# Side-chain swaps in a nanobody against ribonuclease P protein

The target is the ribonuclease P protein component from Bacillota.

Target sequence: MKKEYRVKKSQEFAEIMNYKKFYTCPSFAIYVKPRKEDHARVGISVGKKMGKAVVRNKIKRQVRMMVQDIYSFEEKFDTIILVRVKYHEENYINNKKLLERLVKKVKI

Starting nanobody, numbered sequentially rather than by an antibody scheme: EVQLVESGGGLVQPGRSLTLSCAASGFTSSLLFVGWYRQAPGKQRELVAAIFNDLKYYADSVKGRFTISRDNAKNSIYLQMNSLRPEDTALYYCAARDSETMKEYWGQGTQVTVSS

Backbone model:
Amino acid sequence: MKKEYRVKKSQEFAEIMNYKKFYTCPSFAIYVKPRKEDHARVGISVGKKMGKAVVRNKIKRQVRMMVQDIYSFEEKFDTIILVRVKYHEENYINNKKLLERLVKKVKI
Amino acid sequence: EVQLVESGGGLVQPGRSLTLSCAASGFTSSLLFVGWYRQAPGKQRELVAAIFNDLKYYADSVKGRFTISRDNAKNSIYLQMNSLRPEDTALYYCAARDSETMKEYWGQGTQVTVSS
């Protein structure tokens, strides 16, 4: 995922999450806000409750791959993806389907 | 019963410091979001500082002066406010979001007044 498509700064995470428009499923919560740039940006948050650093980095990489397949980056919203504990209970393919369905629910 | 209780507000002179505390009780899971908001008379409520998982946020107007922290063992959230200015005068609210239920909870607020 290109750096221009990432939300990386905690400032921007807070701005998007403070818009308080969100959607949830067992493995994910997503917060959305009308996009700031002429393209969509996506940030991924994996909290310490998800495991040790190696596990969290693996989850981040997996979710980035899902985002590459799901997003065109022409969407009219920025997204913060929060990974929930139930992520561990599903395989990659099922988690990707859950995320895709969640993103398709967004109305902005 | 889920509760957030703020304390530590008061009247202080410009340049002085205050520490706000927020005691969280009744949560059965970890807190996804914890934050401090403030509302001055006639203005909209604004986010001052927050913790999202492991990331900290500060509003531009308070960067370098305010520090948010949390004590997970005590389920408490703190706002250290240094170099206070009259424009920091507001009702300060603690807010949190439960990671399992996704519900957002608010305290009743604690008044901070910065005046000569």

All structures and binding effects here are computed, and it would take experiments to confirm them.

## 1. N53L

Carrying N53L, the binder is predicted to hold the target more weakly than the starting design, our first incumbent. In CDR2, N53 hydrogen-bonds to target S45 and rests against target G47. Leucine's side chain cannot make that bond, which may explain the drop, though the mutant has no reliable pose to inspect.

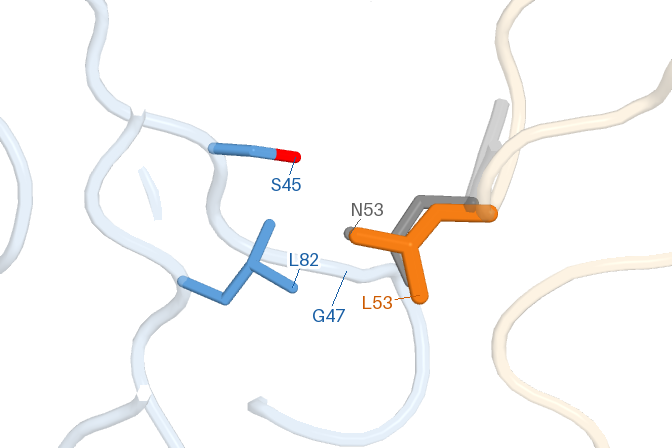
N53L beside target S45, G47 and L82, with the old side chain gray, the new one orange and target residues blue. In every panel, a dashed line is a polar contact in that particular model; a bond that most other predictions lack is treated as absent in the text.

## 2. Y57T and S99W

With Y57T and S99W, predicted affinity worsens sharply. Y57 in CDR2 lies against target Q11 and A14, while S99 in CDR3 hydrogen-bonds to target K49. Threonine offers much less surface than tyrosine, and tryptophan needs far more room than serine. The mutant's placement is uncertain, and either swap could be responsible.

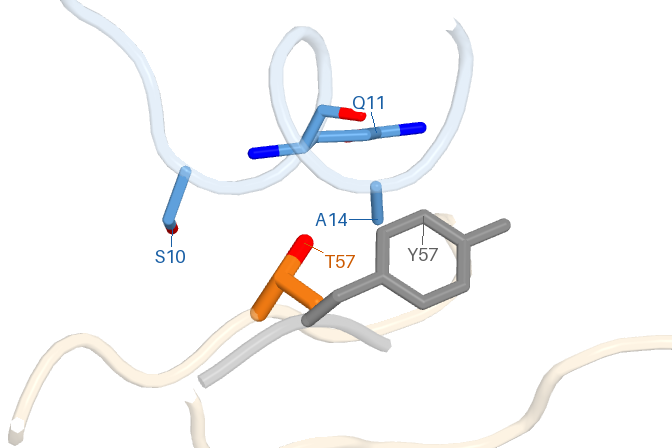
Y57T with target S10, Q11 and A14.

## 3. L32G and R97Y

Against the target, L32G plus R97Y makes for a worse predicted binder. L32 in CDR1 touches target L82, and R97 in CDR3 both leans on and hydrogen-bonds to target Y31. Glycine removes a hydrophobic side chain, and tyrosine replaces a flexible cation with a stiff ring. No dependable structure emerges, and the two effects cannot be separated.

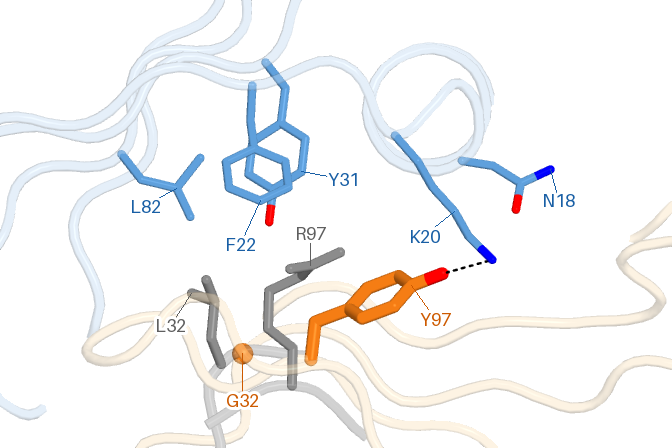
R97Y and L32G among target N18, K20, F22, Y31 and L82.

## 4. M102G

M102G makes computed binding weaker. In the incumbent, this CDR3 methionine spreads over target strand residues F22, T24, A29 and Y31. The mutant cannot be placed with confidence, but glycine presumably leaves that largely nonpolar patch uncovered and may loosen the loop too.

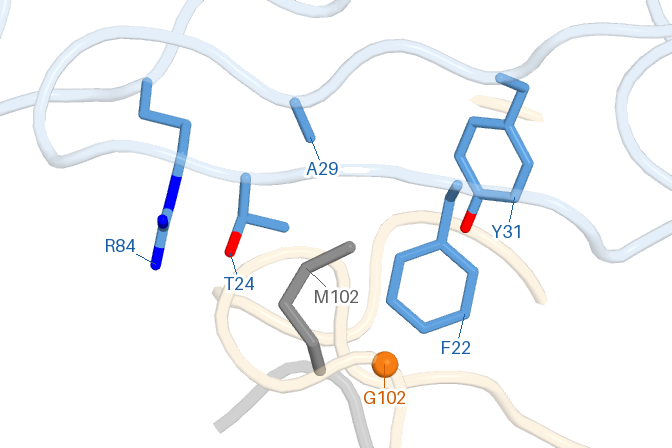
M102G laid onto the earlier design's pose, with target F22, T24, A29, Y31 and R84.

## 5. L32F

Against the incumbent, L32F is predicted to win on binding by a wide margin. Leucine reaches only target L82, whereas phenylalanine also meets target Y31, suggesting that the ring fills this hydrophobic spot more completely.

Elsewhere, binder S30 gains contact with target K49 and binder F52 with target S10, while binder D54 loses its packing against target K48. Binder R97 trades its hydrogen bond with target Y31 for one to the backbone of target M17. L32F is carried forward.

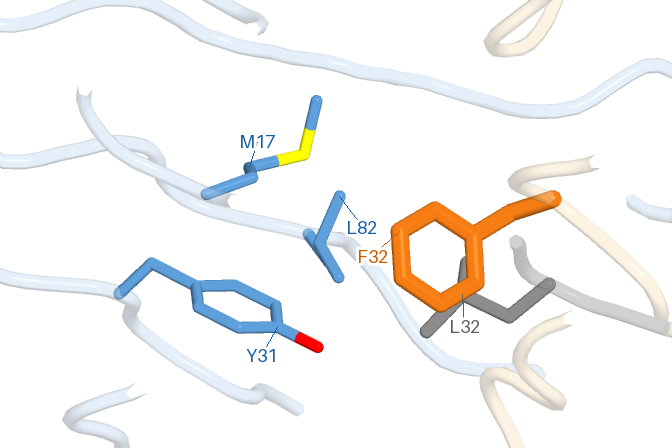
L32F with target M17, Y31 and L82.

## 6. S29D and S99V

Carrying S29D and S99V, the binder forms a stronger predicted interaction than the incumbent does. In CDR1, S29 only grazes target K49, while aspartate settles against it, bringing a complementary charge. Position 99, by now hydrogen-bonded through its backbone to target R84, keeps that bond as valine and adds nonpolar contact with target L82.

Binder R97 regains its bond to target Y31, and binder S30 lets go of target K49. Either swap could supply the gain, and both are kept.

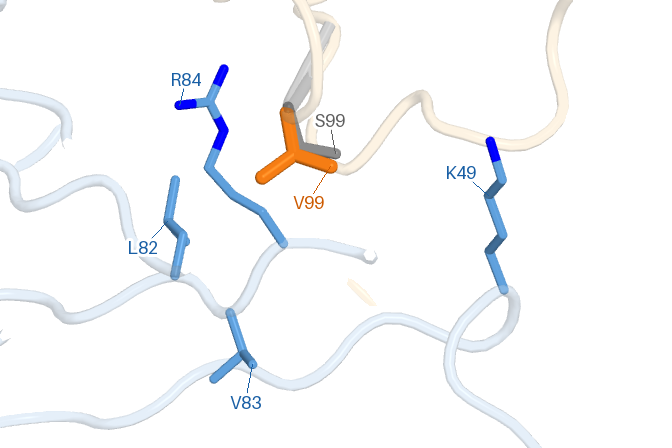
S99V with target K49, L82, V83 and R84.

## 7. F32R and Y57A

With F32R and Y57A, modelled affinity falls steeply. In the incumbent, F32 nestles among target M17, Y31 and L82; the charged arginine gives up that cluster and merely brushes target G47. Alanine at 57 still reaches target Q11 but not A14. Some new contacts form elsewhere, but binder V99 and E100 lose their backbone bonds to target R84, so the disturbance seems to spread into CDR3.

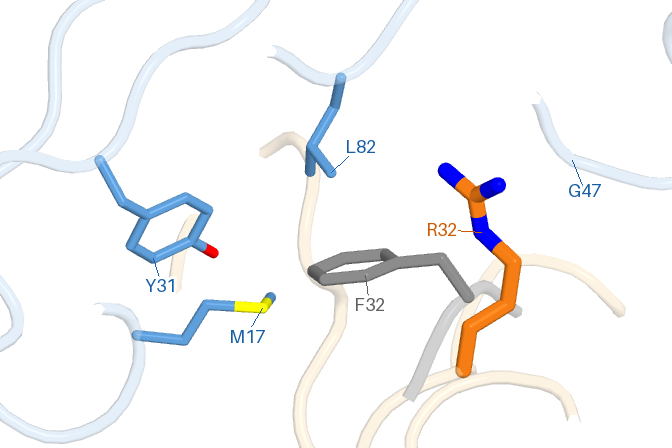
F32R with target M17, Y31, G47 and L82.

## 8. Y57M and T101R

Y57M with T101R makes for a worse binder in the prediction. Methionine keeps target A14 but exchanges target Q11 for S10. Position 101 in CDR3 hardly meets target R84 as either threonine or arginine, and binder R97 loses its contact with target K20 and its bond to target Y31. The missing tyrosine ring is the more obvious suspect, though this pair does not isolate it.

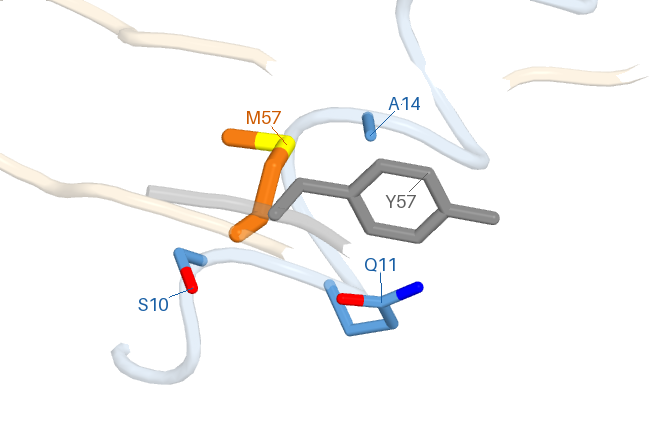
Y57M with target S10, Q11 and A14.

## 9. F52I and N53D

Together, F52I and N53D make predicted binding stronger. F52 in CDR2 contacts target F13 and M17; isoleucine keeps both and adds target A14, perhaps because a compact, branched chain fits this helix better. Aspartate at 53 preserves the hydrogen bond to target S45, and its charge may suit the nearby target lysines. Binder M102 also picks up target L82. Both swaps join the incumbent, with their separate contributions unknown.

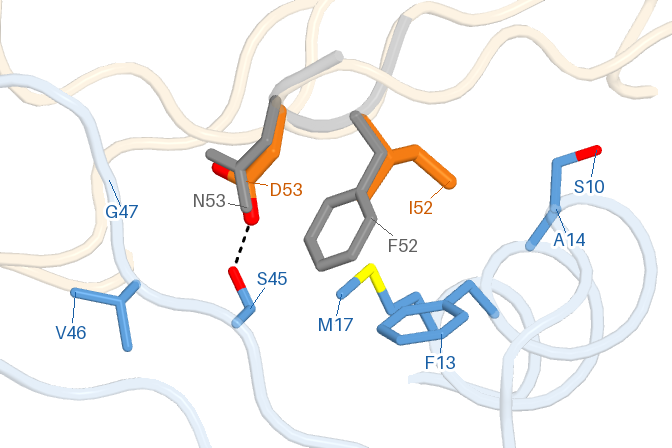
F52I and N53D with target F13, A14, M17, S45 and G47.

## 10. D29S and L55M

Against the incumbent, D29S with L55M is expected to roughly tie on binding. D29 now forms a salt bridge with target K49, which serine gives up. In CDR2, methionine at 55 covers target S10 and F13 just as leucine does. Either the salt bridge is worth little or methionine offsets its loss. The incumbent stays.

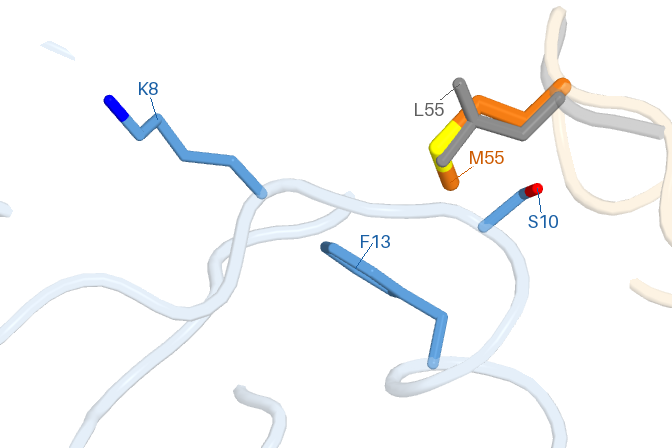
L55M with target K8, S10 and F13.

## 11. Y57Q

Carrying Y57Q, the binder has a far weaker computed interaction than the incumbent. Glutamine touches target S10 and Q11 but leaves A14. Binder L55 also loses target F13, and binder R97 loses its packing on target K20 and its bond to target Y31.

This lone swap shows that position 57 matters in its own right. The broad tyrosine ring plausibly covers the small, nonpolar target A14 in a way a flexible amide cannot.

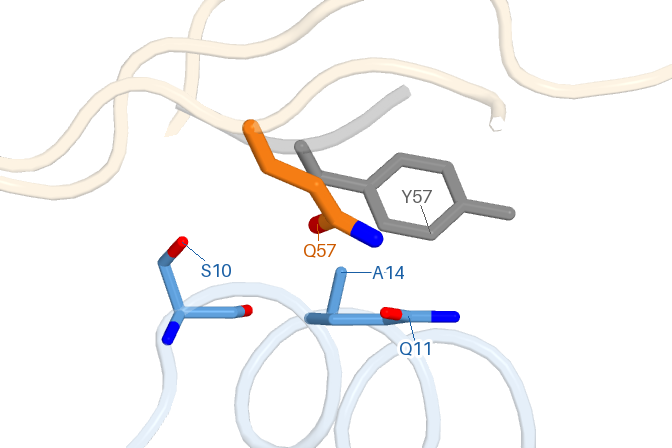
Y57Q with target S10, Q11 and A14.

## 12. F32V and T101A

With F32V and T101A, expected affinity worsens. Valine scarcely reaches target L82 and misses target M17 and Y31, while position 101 stays at the fringe of target R84. Binder F33 gains contact with target M17, but binder R97 loses its bond to target Y31. The likely reading is that position 32 needs reach as well as hydrophobicity.

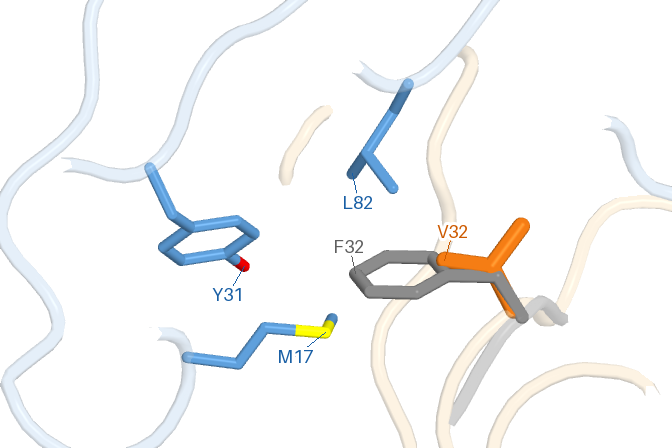
F32V with target M17, Y31 and L82.

## 13. F32W and T101W

Against the target, F32W plus T101W makes for a much worse predicted binder. W32 retains target M17, Y31 and L82, and W101 has little to do with target R84. The losses lie elsewhere: binder R97 parts from target K20 and Y31, and binder M102 from target L82. Added bulk may nudge CDR3 aside, but the contacts do not fully explain so large a drop.

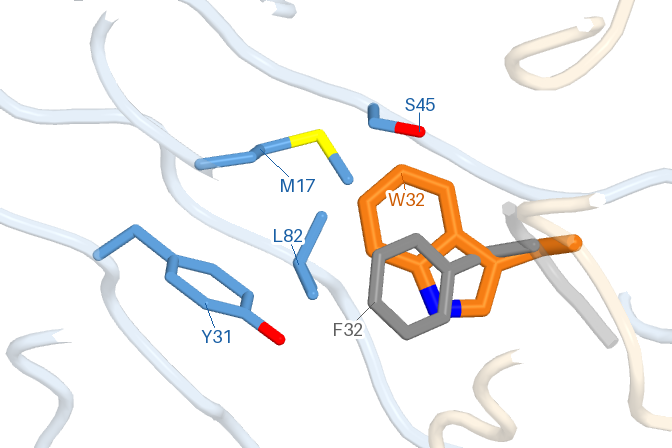
F32W with target M17, Y31, S45 and L82.

## 14. L55Y and Y57H

L55Y and Y57H make modelled binding weaker. Tyrosine at 55 keeps leucine's partners, target S10 and F13. Histidine at 57 keeps target Q11 and A14 and adds S10. With nothing visibly lost, the contacts do not account for this result.

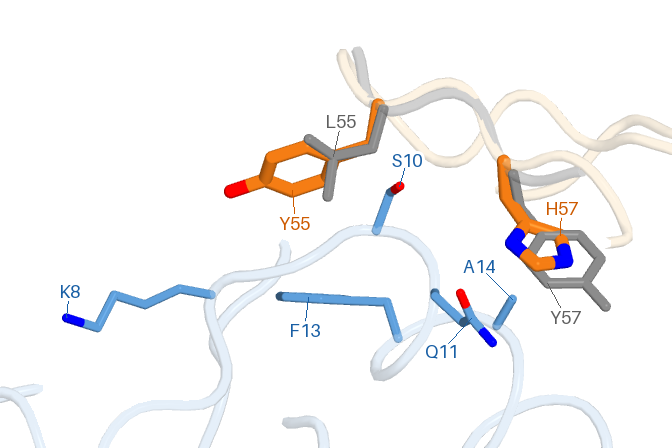
Y57H and L55Y with target K8, S10, Q11, F13 and A14.

## 15. V99W and E100M

Against the incumbent, V99W with E100M is predicted to lose heavily on binding. Both original CDR3 residues hydrogen-bond through their backbones to target R84. E100 also lies against target R84 and V85 and bonds to the latter's backbone. The mutant yields no trustworthy pose, as with the earlier tryptophan at 99. Crowding there is plausible, although both cases include a second swap.

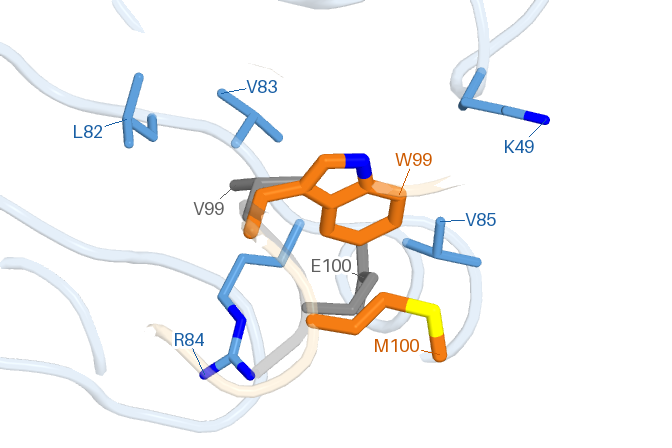
V99W and E100M with target K49, L82, V83, R84 and V85.

## 16. I52W and E100Q

Carrying I52W and E100Q, the binder is predicted to interact more weakly than the incumbent. Glutamine reproduces glutamate's contacts with target R84 and V85, minus the charge. Tryptophan keeps target F13, A14 and M17 and adds S10.

Nearby, binder F33 gains target A14 and M17, but binder F32 loses target M17, binder L55 loses target F13, and binder D29 loses its salt bridge. The large ring may displace its neighbours, or the missing charge may matter.

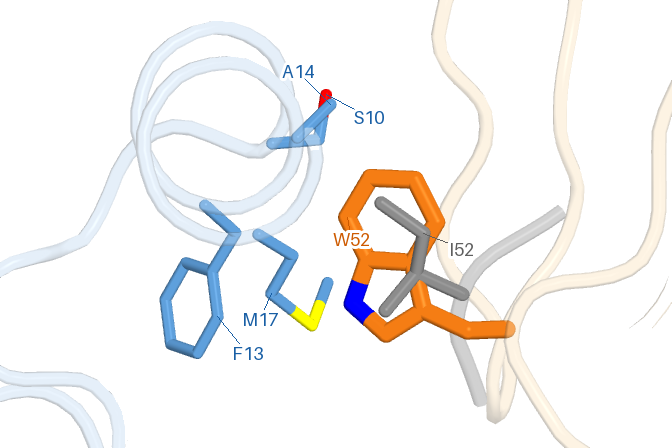
I52W with target S10, F13, A14 and M17.

## 17. F33R and L55I

With F33R and L55I, computed affinity drops a long way. F33 in CDR1 only skims target M17, while L55 sits against target S10 and F13. Arginine might disturb the binder's own loop packing, or isoleucine's branching might fit the helix poorly. Without a reliable pose, both remain guesses.

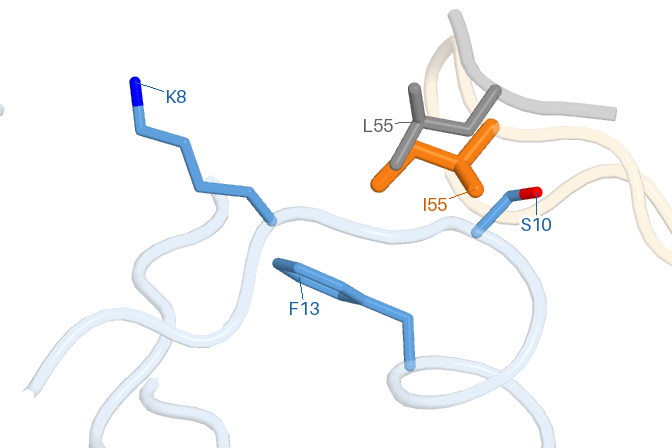
L55I with target K8, S10 and F13.

## The best design and what the target wants

The best design is mutant 9, which carries S29D, L32F, F52I, N53D and S99V. It is predicted to bind far better than the start, and its interface is modelled with confidence.

Final sequence: EVQLVESGGGLVQPGRSLTLSCAASGFTDSLFFVGWYRQAPGKQRELVAAIIDDLKYYADSVKGRFTISRDNAKNSIYLQMNSLRPEDTALYYCAARDVETMKEYWGQGTQVTVSS

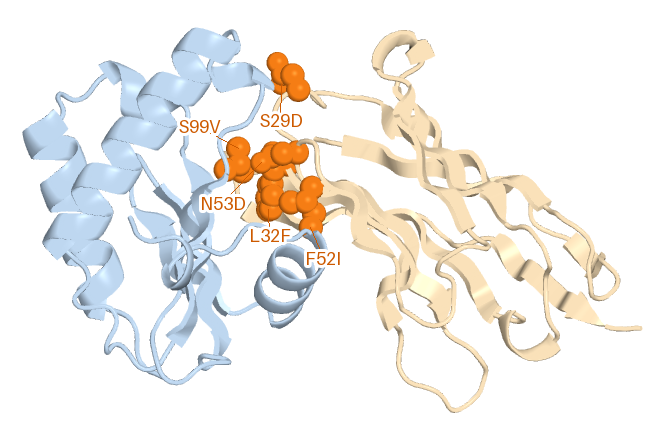
The whole final complex, with the target pale blue, the binder pale orange and the side chains that differ from the start as orange spheres.

The predictions favor well-fitted packing at three binder positions, each backed by a single swap: phenylalanine at 32 against target M17, Y31 and L82; tyrosine at 57 over target Q11 and A14; and methionine at 102 on the strands around target F22 and Y31. They also favor a small hydrogen-bonding residue at 53, facing target S45.

Paired swaps give less direct support to compact hydrophobic residues at 52 and 99, with the backbone at 99 and 100 bonded to target R84. Binder D29, D54 and E104 pair with target K49, K48 and K20, respectively, although D29 may be dispensable and the other two are untested.

The predictions argue against stripping the side chain from 102, putting leucine at 53, or replacing the rings at 32 and 57 with small or flexible groups. Sheer bulk is no shortcut either: every mutant that introduces tryptophan, always alongside another swap, is predicted to bind worse.